# Designing a minibinder for a TfoX N-terminal domain

The target is a bacterial TfoX N-terminal domain-containing protein: MTLDRRFASVSANLVAQDPAVEQGRMLHAPGLKISGKFFAFASREDLYVKLPAARVHELLDSGAGRPCEIRKGSPMREWIRLDPIDEDACVAYVNEARDFVARQPRR

The starting binder has 88 residues: SNKMTEEEINELINKMLAQIVDGIFDTDAGEEEDPEKLPEAFMKEAAKLIPKVYKEFKEEGLLDKLPENASEEVLDEVGEVIKKIIQQ

Predicted complex (target, then binder):
């Protein structure tokens, strides 16, 4: 099963479970928002999730994730690029990101 | 010395880019479904955030060693990189 298919399944389940979560598209990539803010999207078989900077550092240091870069040398502090090993890992990352973004102050 | 090197200016631009794009992701500009309107919507939000992020960096002292003649070049490069994101 590809990541794109896995993300679609995870997204549908999360939207069904959490009324604050909705599907969206960021630059044509399928994604998820909570209360209007993106916390996850899937692009070119990679999962991108928004997480606290300390957690991003941890994932980079362990080798579990790669930088989400605007260009070489421009990593985003609170976004990480991931290739989850299975659906349970994908769900865990997506839920972690949802919880992080949900507790951020509104504008 | 007292002023930023070219490498330090590049690192500054990279940090600004990351913060500006993070801000754009908090809007609905990237969700524009009409491919002819998507670049306009994205750049409209970028045009608001670029001066805001520049001002925030200045207030935090991150621009204190930037040569005064480099500020326009920084802003121009930030804008050009963001345009390239849309063209992918």
């Amino acid at each position: 099963m590809t990541l794109d298919r896995r993300f679609a399944s995870v997204s549908a389940n999360l939207v069904a479970q959490d009324p604050a979560v909705e599907q969206g598209r960021m630059l044509h990539a399928p994604g998820l928002k909570i209360s209007g803010k993106f916390f996850a999207f899937a692009s070119r078989e990679d999962l991108y999730v928004k997480l606290p900077a300390a957690r991003v550092h941890e994932l980079l240091d362990s080798g579990a994730g790669r930088p989400c870069e605007i260009r070489k040398g421009s990593p985003m502090r609170e976004w990480i690029r991931l290739d989850p090993i299975d659906e349970d890992a994908c769900v865990a990352y997506v839920n972690e990101a949802r919880d992080f973004v949900a507790r951020q102050p509104r504008r | 010395s007292n002023k930023m090197t070219e490498e330090e200016i590049n690192e500054l631009i990279n940090k600004m880019l990351a913060q500006i794009v993070d801000g754009i992701f908090d809007t609905d500009a990237g969700e524009e479904e009409d491919p002819e309107k998507l670049p306009e919507a994205f750049m409209k939000e970028a045009a608001k955030l670029i001066p805001k992020v520049y001002k925030e960096f200045k207030e935090e002292g991150l621009l204190d060693k930037l040569p005064e003649n480099a500020s326009e070049e920084v802003l121009d490069e930030v804008g050009e990189v963001i345009k390239k994101i849309i063209q992918q």

The site combines target strand residues, including M26, K33, F38, K50 and W79, with loops carrying L27, H28 and the stretch from I70 to M76. The binder lays helix 1 across it, with support from the following loop and helices 2 and 3. All structures and outcomes here are computed predictions, not laboratory measurements.

Every mutation is in the binder. Each mutant is built on and compared with the current lead, the best design so far, and replaces it only by improving on it.

## N10I

What happens when isoleucine replaces this helix 1 asparagine? The modelled interaction gets much weaker, and the mutant is dropped. N10 hydrogen-bonds to target R71, which a hydrocarbon side chain cannot do. That loss may be the cause, but the mutant has no reliable pose to inspect.

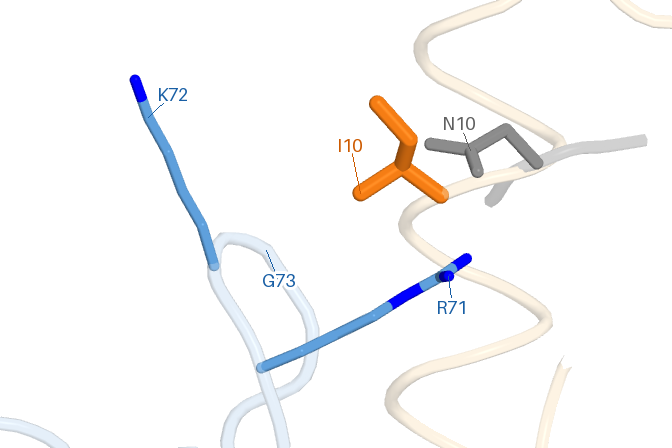
N10I overlaid on the earlier pose near target R71, K72 and G73, with the old side chain gray, the new one orange and target residues blue. In every panel, a dashed line is a polar contact in that particular model; some don't hold up in repeat predictions, and the text doesn't count them.

## F25W and E77D

How does a larger ring in helix 1 fare alongside a shorter acid in helix 3? Predicted binding stays about the same, so the current lead stands. W25 keeps phenylalanine's contacts with target M26, M76 and W79 and adds F41 and C68. D77, however, loses the salt bridge to target R71. A gain and a loss may be cancelling.

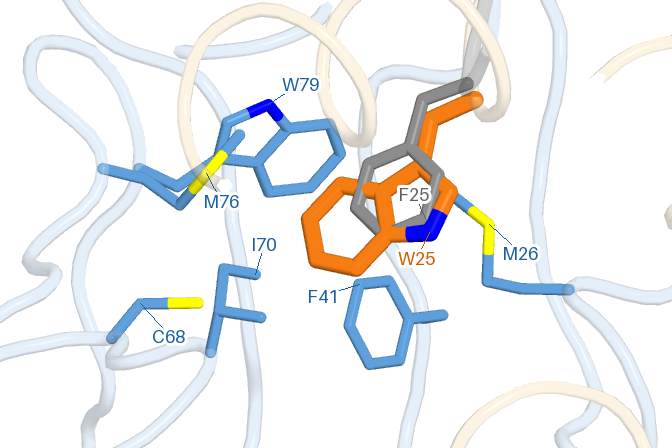
F25W among target M26, F41, C68, M76 and W79.

## L17D and T27Y

What follows from adding an acid and an aromatic ring to helix 1? The modelled interaction weakens sharply, and neither mutation is kept. L17 rests against target R71, while binder T27 only grazes target F38. Aspartate may be a poor substitute for that nonpolar contact, or tyrosine may crowd the site; with no trustworthy pose, both remain guesses.

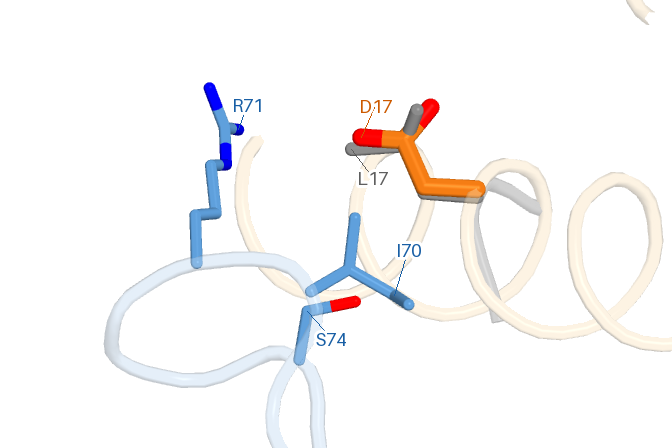
L17D overlaid on the earlier pose beside target I70, R71 and S74.

## F25I

What does exchanging the ring for isoleucine do? The modelled interaction gets stronger, and this mutant becomes the current lead. I25 still meets target M26, M76 and W79 and now touches target F38, while binder E31 gains a hydrogen bond to the backbone of target R25. A compact aliphatic side chain seems to settle into this hydrophobic patch more easily.

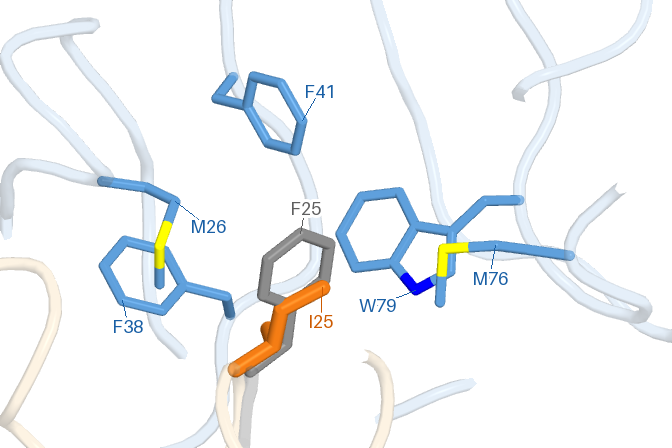
F25I with target M26, F38, M76 and W79.

## A18S and V81P

How do serine in helix 1 and proline in helix 3 affect the interface? Predicted binding is far weaker, leaving the current lead in place. A18 brushes target I70 and S74 to M76, and V81 lies against target R71 in the starting design. Proline could distort helix 3, but the pose is uncertain and serine may contribute too.

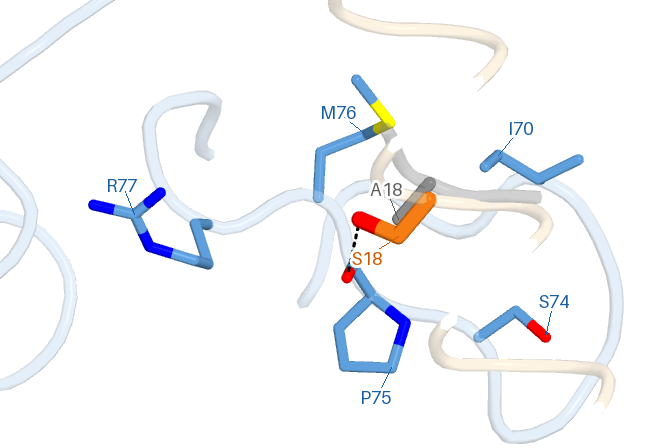
A18S near target I70, S74, P75 and M76.

## D22Q and G30V

What if helix 1 loses a charge and the loop loses its glycine? A much weaker modelled interaction results, and the pair is discarded. D22 forms a salt bridge with target K50, and G30 makes a backbone hydrogen bond with target L27. Glutamine removes the charge and valine restricts the backbone, so either could matter; no dependable pose emerges.

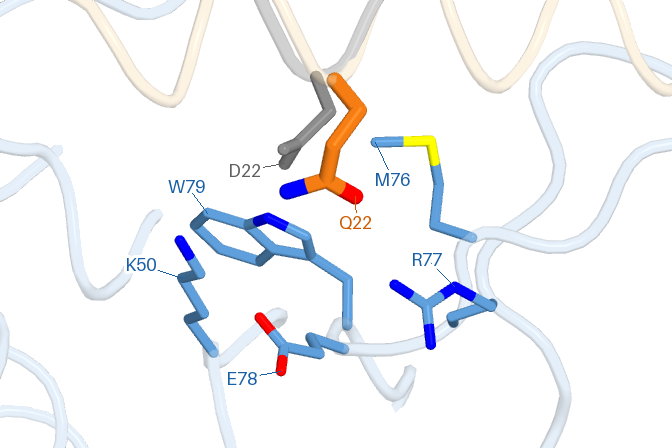
D22Q near target K50, M76 and W79.

## I25L

Does it matter which isomer fills this position? Predicted strength hardly changes, and I25 stays. Leucine keeps target M26 and W79 but loses target F38 and M76. The binder's loop also gives up backbone hydrogen bonds to the target, while binder F42 gains target M26. Compact hydrophobic character appears to count for more than the exact contacts.

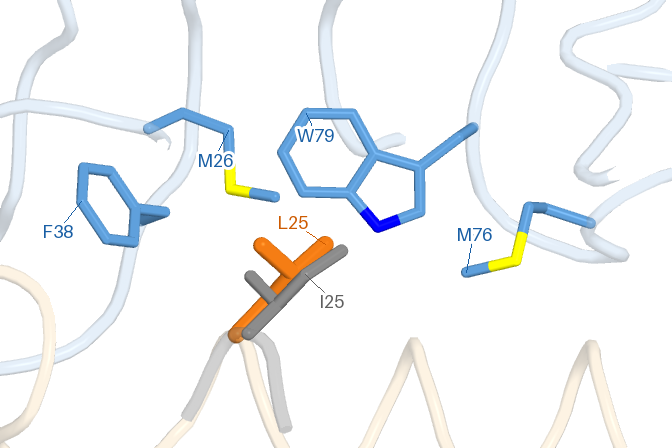
I25L among target M26, F38, M76 and W79.

## L38M and I85Y

What comes of changing hydrophobic residues in helices 2 and 3? The modelled interaction gets weaker, so neither is carried forward. L38 sits against target L27 and H28, whereas the more flexible M38 finds no lasting contact. Y85 touches target I70 as isoleucine does. The lost helix 2 packing is a plausible cause, though binder N14 and E31 each lose a hydrogen bond too.

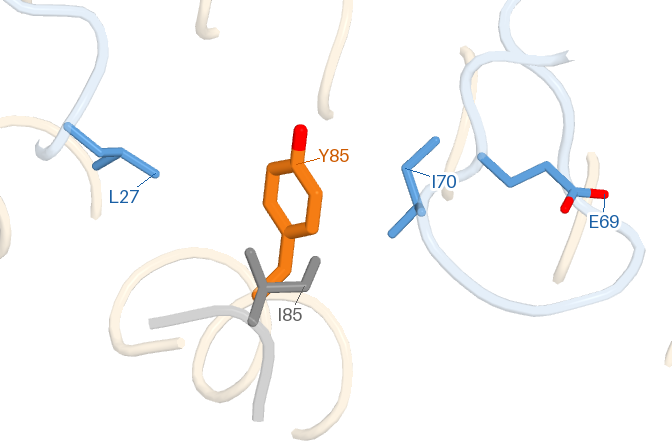
I85Y near target L27, E69 and I70.

## E31R and E33A

How does the loop respond to one charge reversed and another removed? Predicted binding is essentially level, and the current lead is unchanged. E31 pairs with target K33; R31 instead pairs with target E22, though it lies near the like charge of K33. Binder E33 only skims target H28, and alanine makes no stable contact. The new salt bridge may offset the old one.

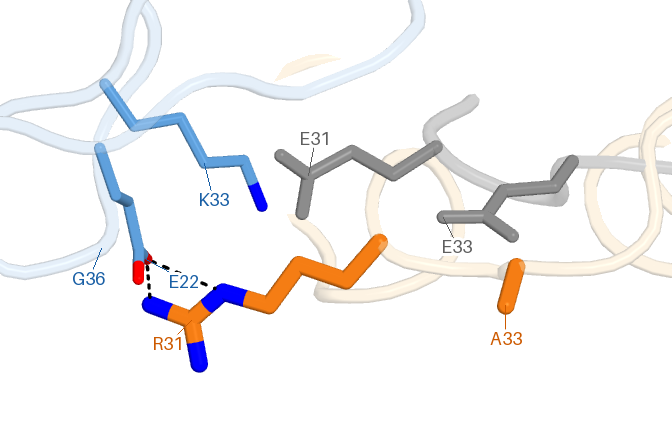
E31R and E33A near target E22, K33 and G36, with the old binder overlaid on the new pose.

## L17M and E31H

What do methionine in helix 1 and histidine in the loop bring? They make the modelled interaction far weaker and are dropped. L17 packs against target R71, and E31 engages target R25, K33 and F38. Mostly neutral histidine is a poor salt-bridge partner, and methionine changes the shape beside R71, but without a credible pose the cause is unresolved.

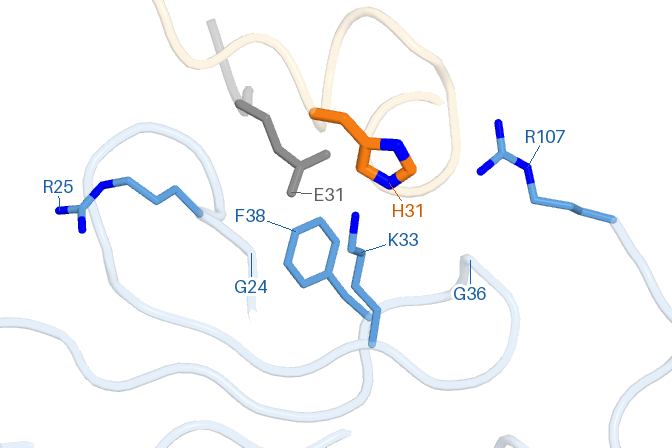
E31H near target R25, K33 and F38.

## N10Q

What difference does a longer amide make? Little, as predicted strength holds steady and N10 is retained. Glutamine preserves the hydrogen bond to target R71, and binder D22 gains one to target W79. Set beside N10I, this suggests that the polar group matters more than its exact reach.

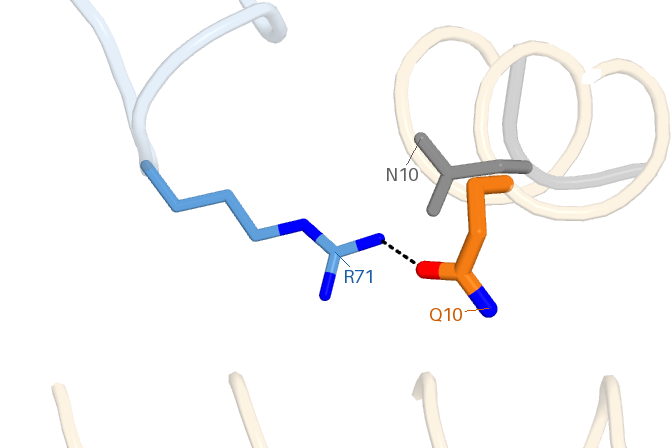
N10Q beside target R71.

## N14R

How does arginine fare one turn along helix 1? The modelled interaction becomes much weaker, and the mutant is set aside. N14 hydrogen-bonds to target R71 and the G73 backbone, and its own backbone bonds to target S74. A long cation probably suits neither this snug loop nor nearby R71, although the mutant's placement is uncertain.

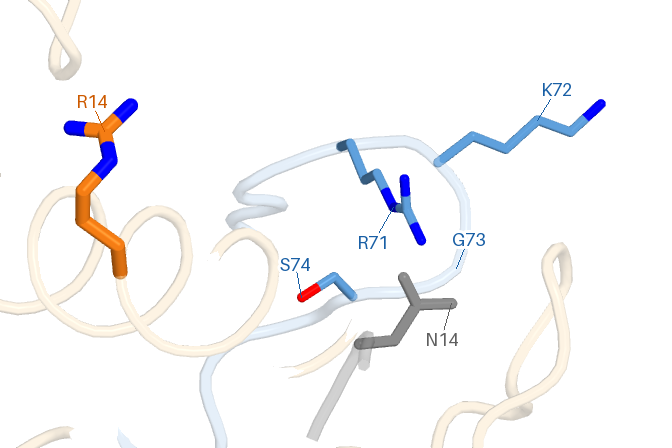
N14R overlaid on the earlier pose at target R71 to S74.

## V21L and I25Y

What happens when both helix 1 residues grow? Predicted binding weakens greatly, so the current lead stays. V21 packs against target I70 and M76, but L21 barely reaches I70. Y25 leaves target M76 and W79 and hydrogen-bonds to the backbone of target L27. The binder shifts, and its N14 loses hydrogen bonds to target G73 and S74, suggesting that the pair pushes the helix out of position.

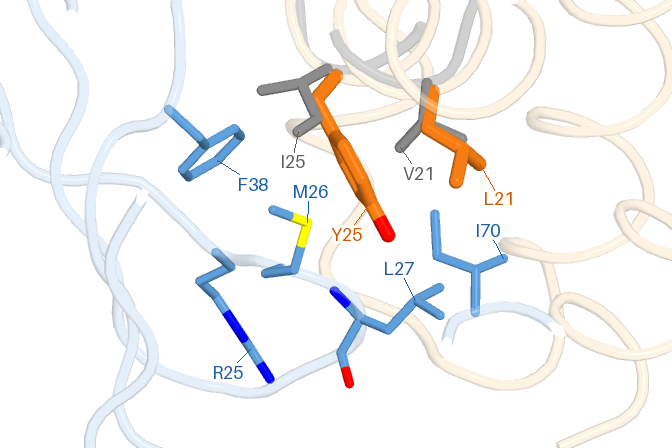
V21L and I25Y near target M26, L27, F38 and I70, with the old binder overlaid on the new pose.

## G30W

What does tryptophan do in place of the loop glycine? It gives a weaker modelled interaction and is not kept. W30 packs against target M26, L27 and F38, but glycine's backbone hydrogen bond to L27 disappears. Binder E31 and L38 also lose packing. Added surface apparently fails to make up for disturbing the loop.

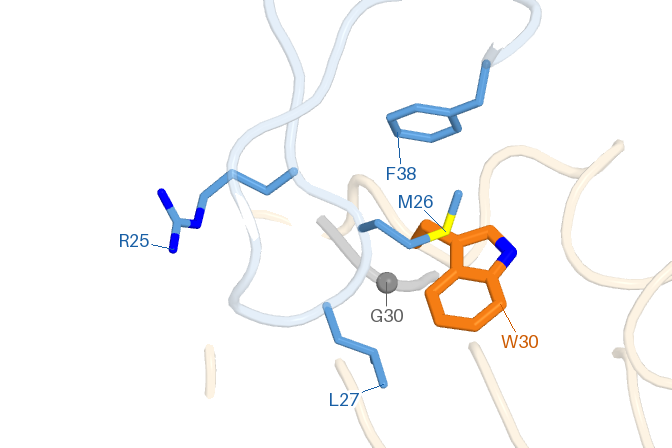
G30W against target M26, L27 and F38.

## D28G

What is the effect of removing this loop side chain? The modelled interaction is about as strong as before, and the current lead remains. D28 forms a salt bridge with target K33, while glycine makes no persistent contact. That bridge seems dispensable, perhaps because surrounding water weakens it.

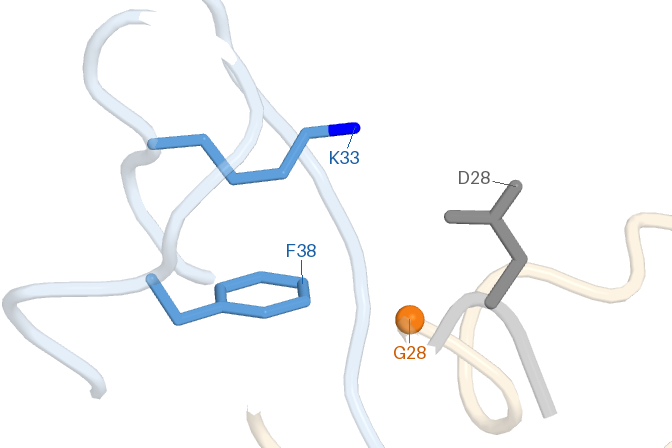
D28G near target K33 and F38.

## D28F and I86V

How does a ring in the loop combine with a smaller residue in helix 3? The modelled interaction strengthens, and the current lead now carries both mutations along with F25I. F28 trades the salt bridge to target K33 for packing on target M26. V86 touches target L27, where isoleucine has no steady contact. Binder A29 gains a backbone hydrogen bond to target K33 as G30 loses its bond to target L27. Better hydrophobic coverage may explain the gain, but neither mutation can be credited alone.

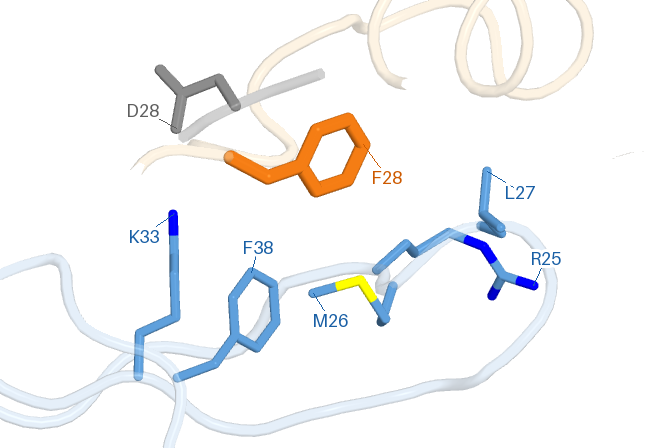
D28F near target M26, L27, K33 and F38.

## N14G

What if position 14 has no side chain? Predicted binding is much weaker, and N14 stays. The hydrogen bonds to target R71, G73 and S74 give way to glancing contact, and binder L17 loses its packing on R71. The asparagine appears to hold this part of the helix against the target loop.

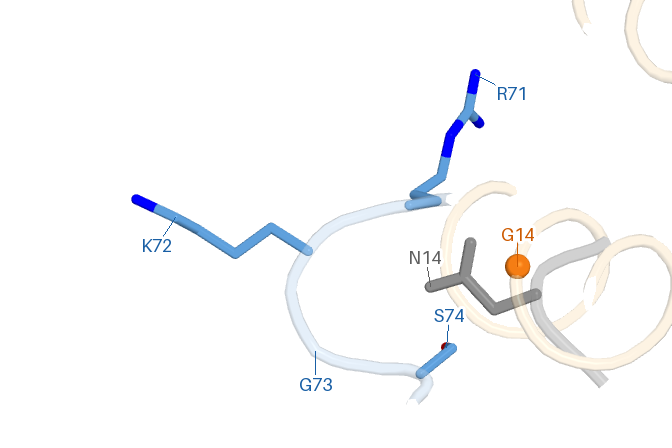
N14G beside target R71 to S74.

## A18P and I85L

What do proline in helix 1 and leucine in helix 3 change? Predicted strength barely moves, so neither is adopted. P18 packs against target S74, P75 and M76, which alanine only brushes, while L85 remains as peripheral as isoleucine. Binder N14, F28 and A29 each lose an interaction, possibly offsetting the closer packing.

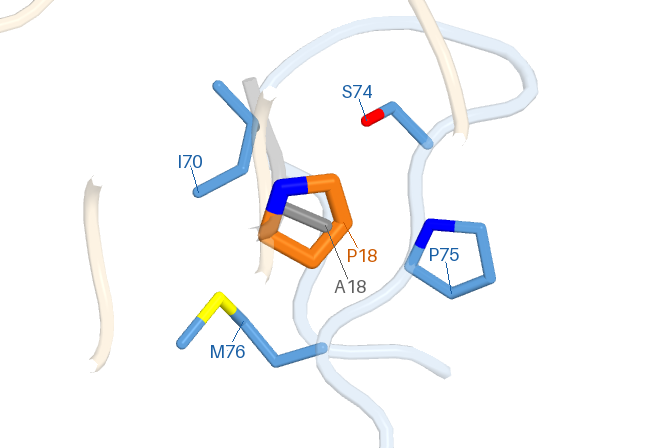
A18P against target S74, P75 and M76.

## N14Q

What does lengthening this amide do? The modelled interaction gets far weaker, and the mutant is discarded. Q14 still packs on target G73 and S74, but swaps the hydrogen bonds to R71 and the G73 backbone for one to the K72 backbone. Together with N14R and N14G, this points to a need for asparagine's particular reach.

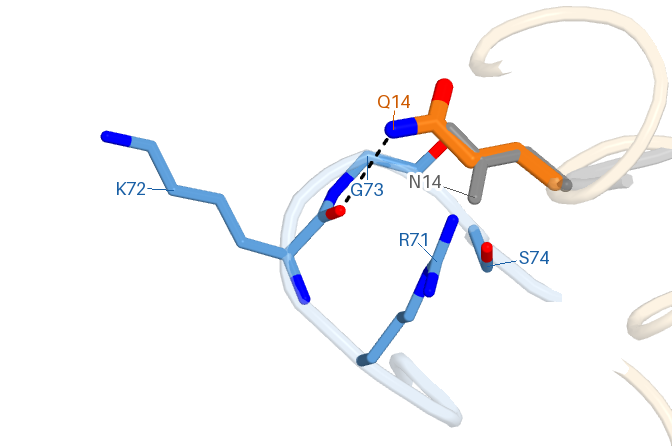
N14Q beside target R71, K72, G73 and S74.

## What this target wants from a binder

The best design carries F25I, D28F and I86V: SNKMTEEEINELINKMLAQIVDGIIDTFAGEEEDPEKLPEAFMKEAAKLIPKVYKEFKEEGLLDKLPENASEEVLDEVGEVIKKIVQQ

Its modelled interaction is much stronger than the starting design's, and its interface is predicted with confidence.

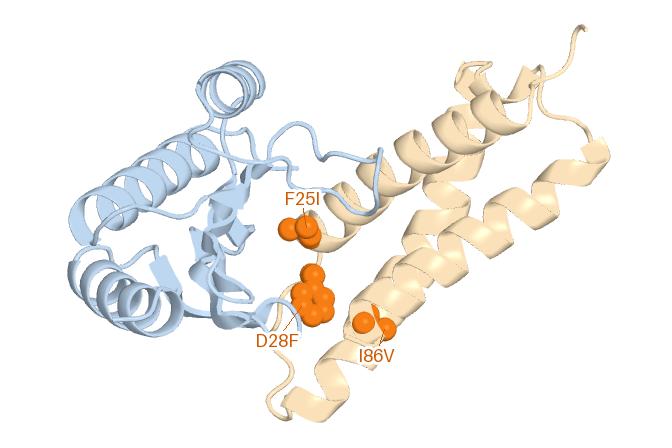
The final complex, with the target pale blue, the binder pale orange and side chains that differ from the start as orange spheres.

The predictions favor precise polar contacts around target R71: asparagine at binder position 14 and either amide at 10. Binder L17 and E77 complete that group in the best design.

Against target M26, M76 and W79, they favor isoleucine or leucine at binder position 25, with V21 alongside covering target I70 and M76. Binder F28 and V86, favored as a pair, extend hydrophobic contact over target M26 and L27, which binder F42 also touches. The loop's salt bridges to target K33 appear negotiable.

The predictions argue against replacing N14, putting isoleucine at 10 or putting a bulky residue at 30. Enlarging 21 and 25 together is also disfavored. Changes to L17, D22, L38 and V81 deserve caution, though each appears only in a double mutant.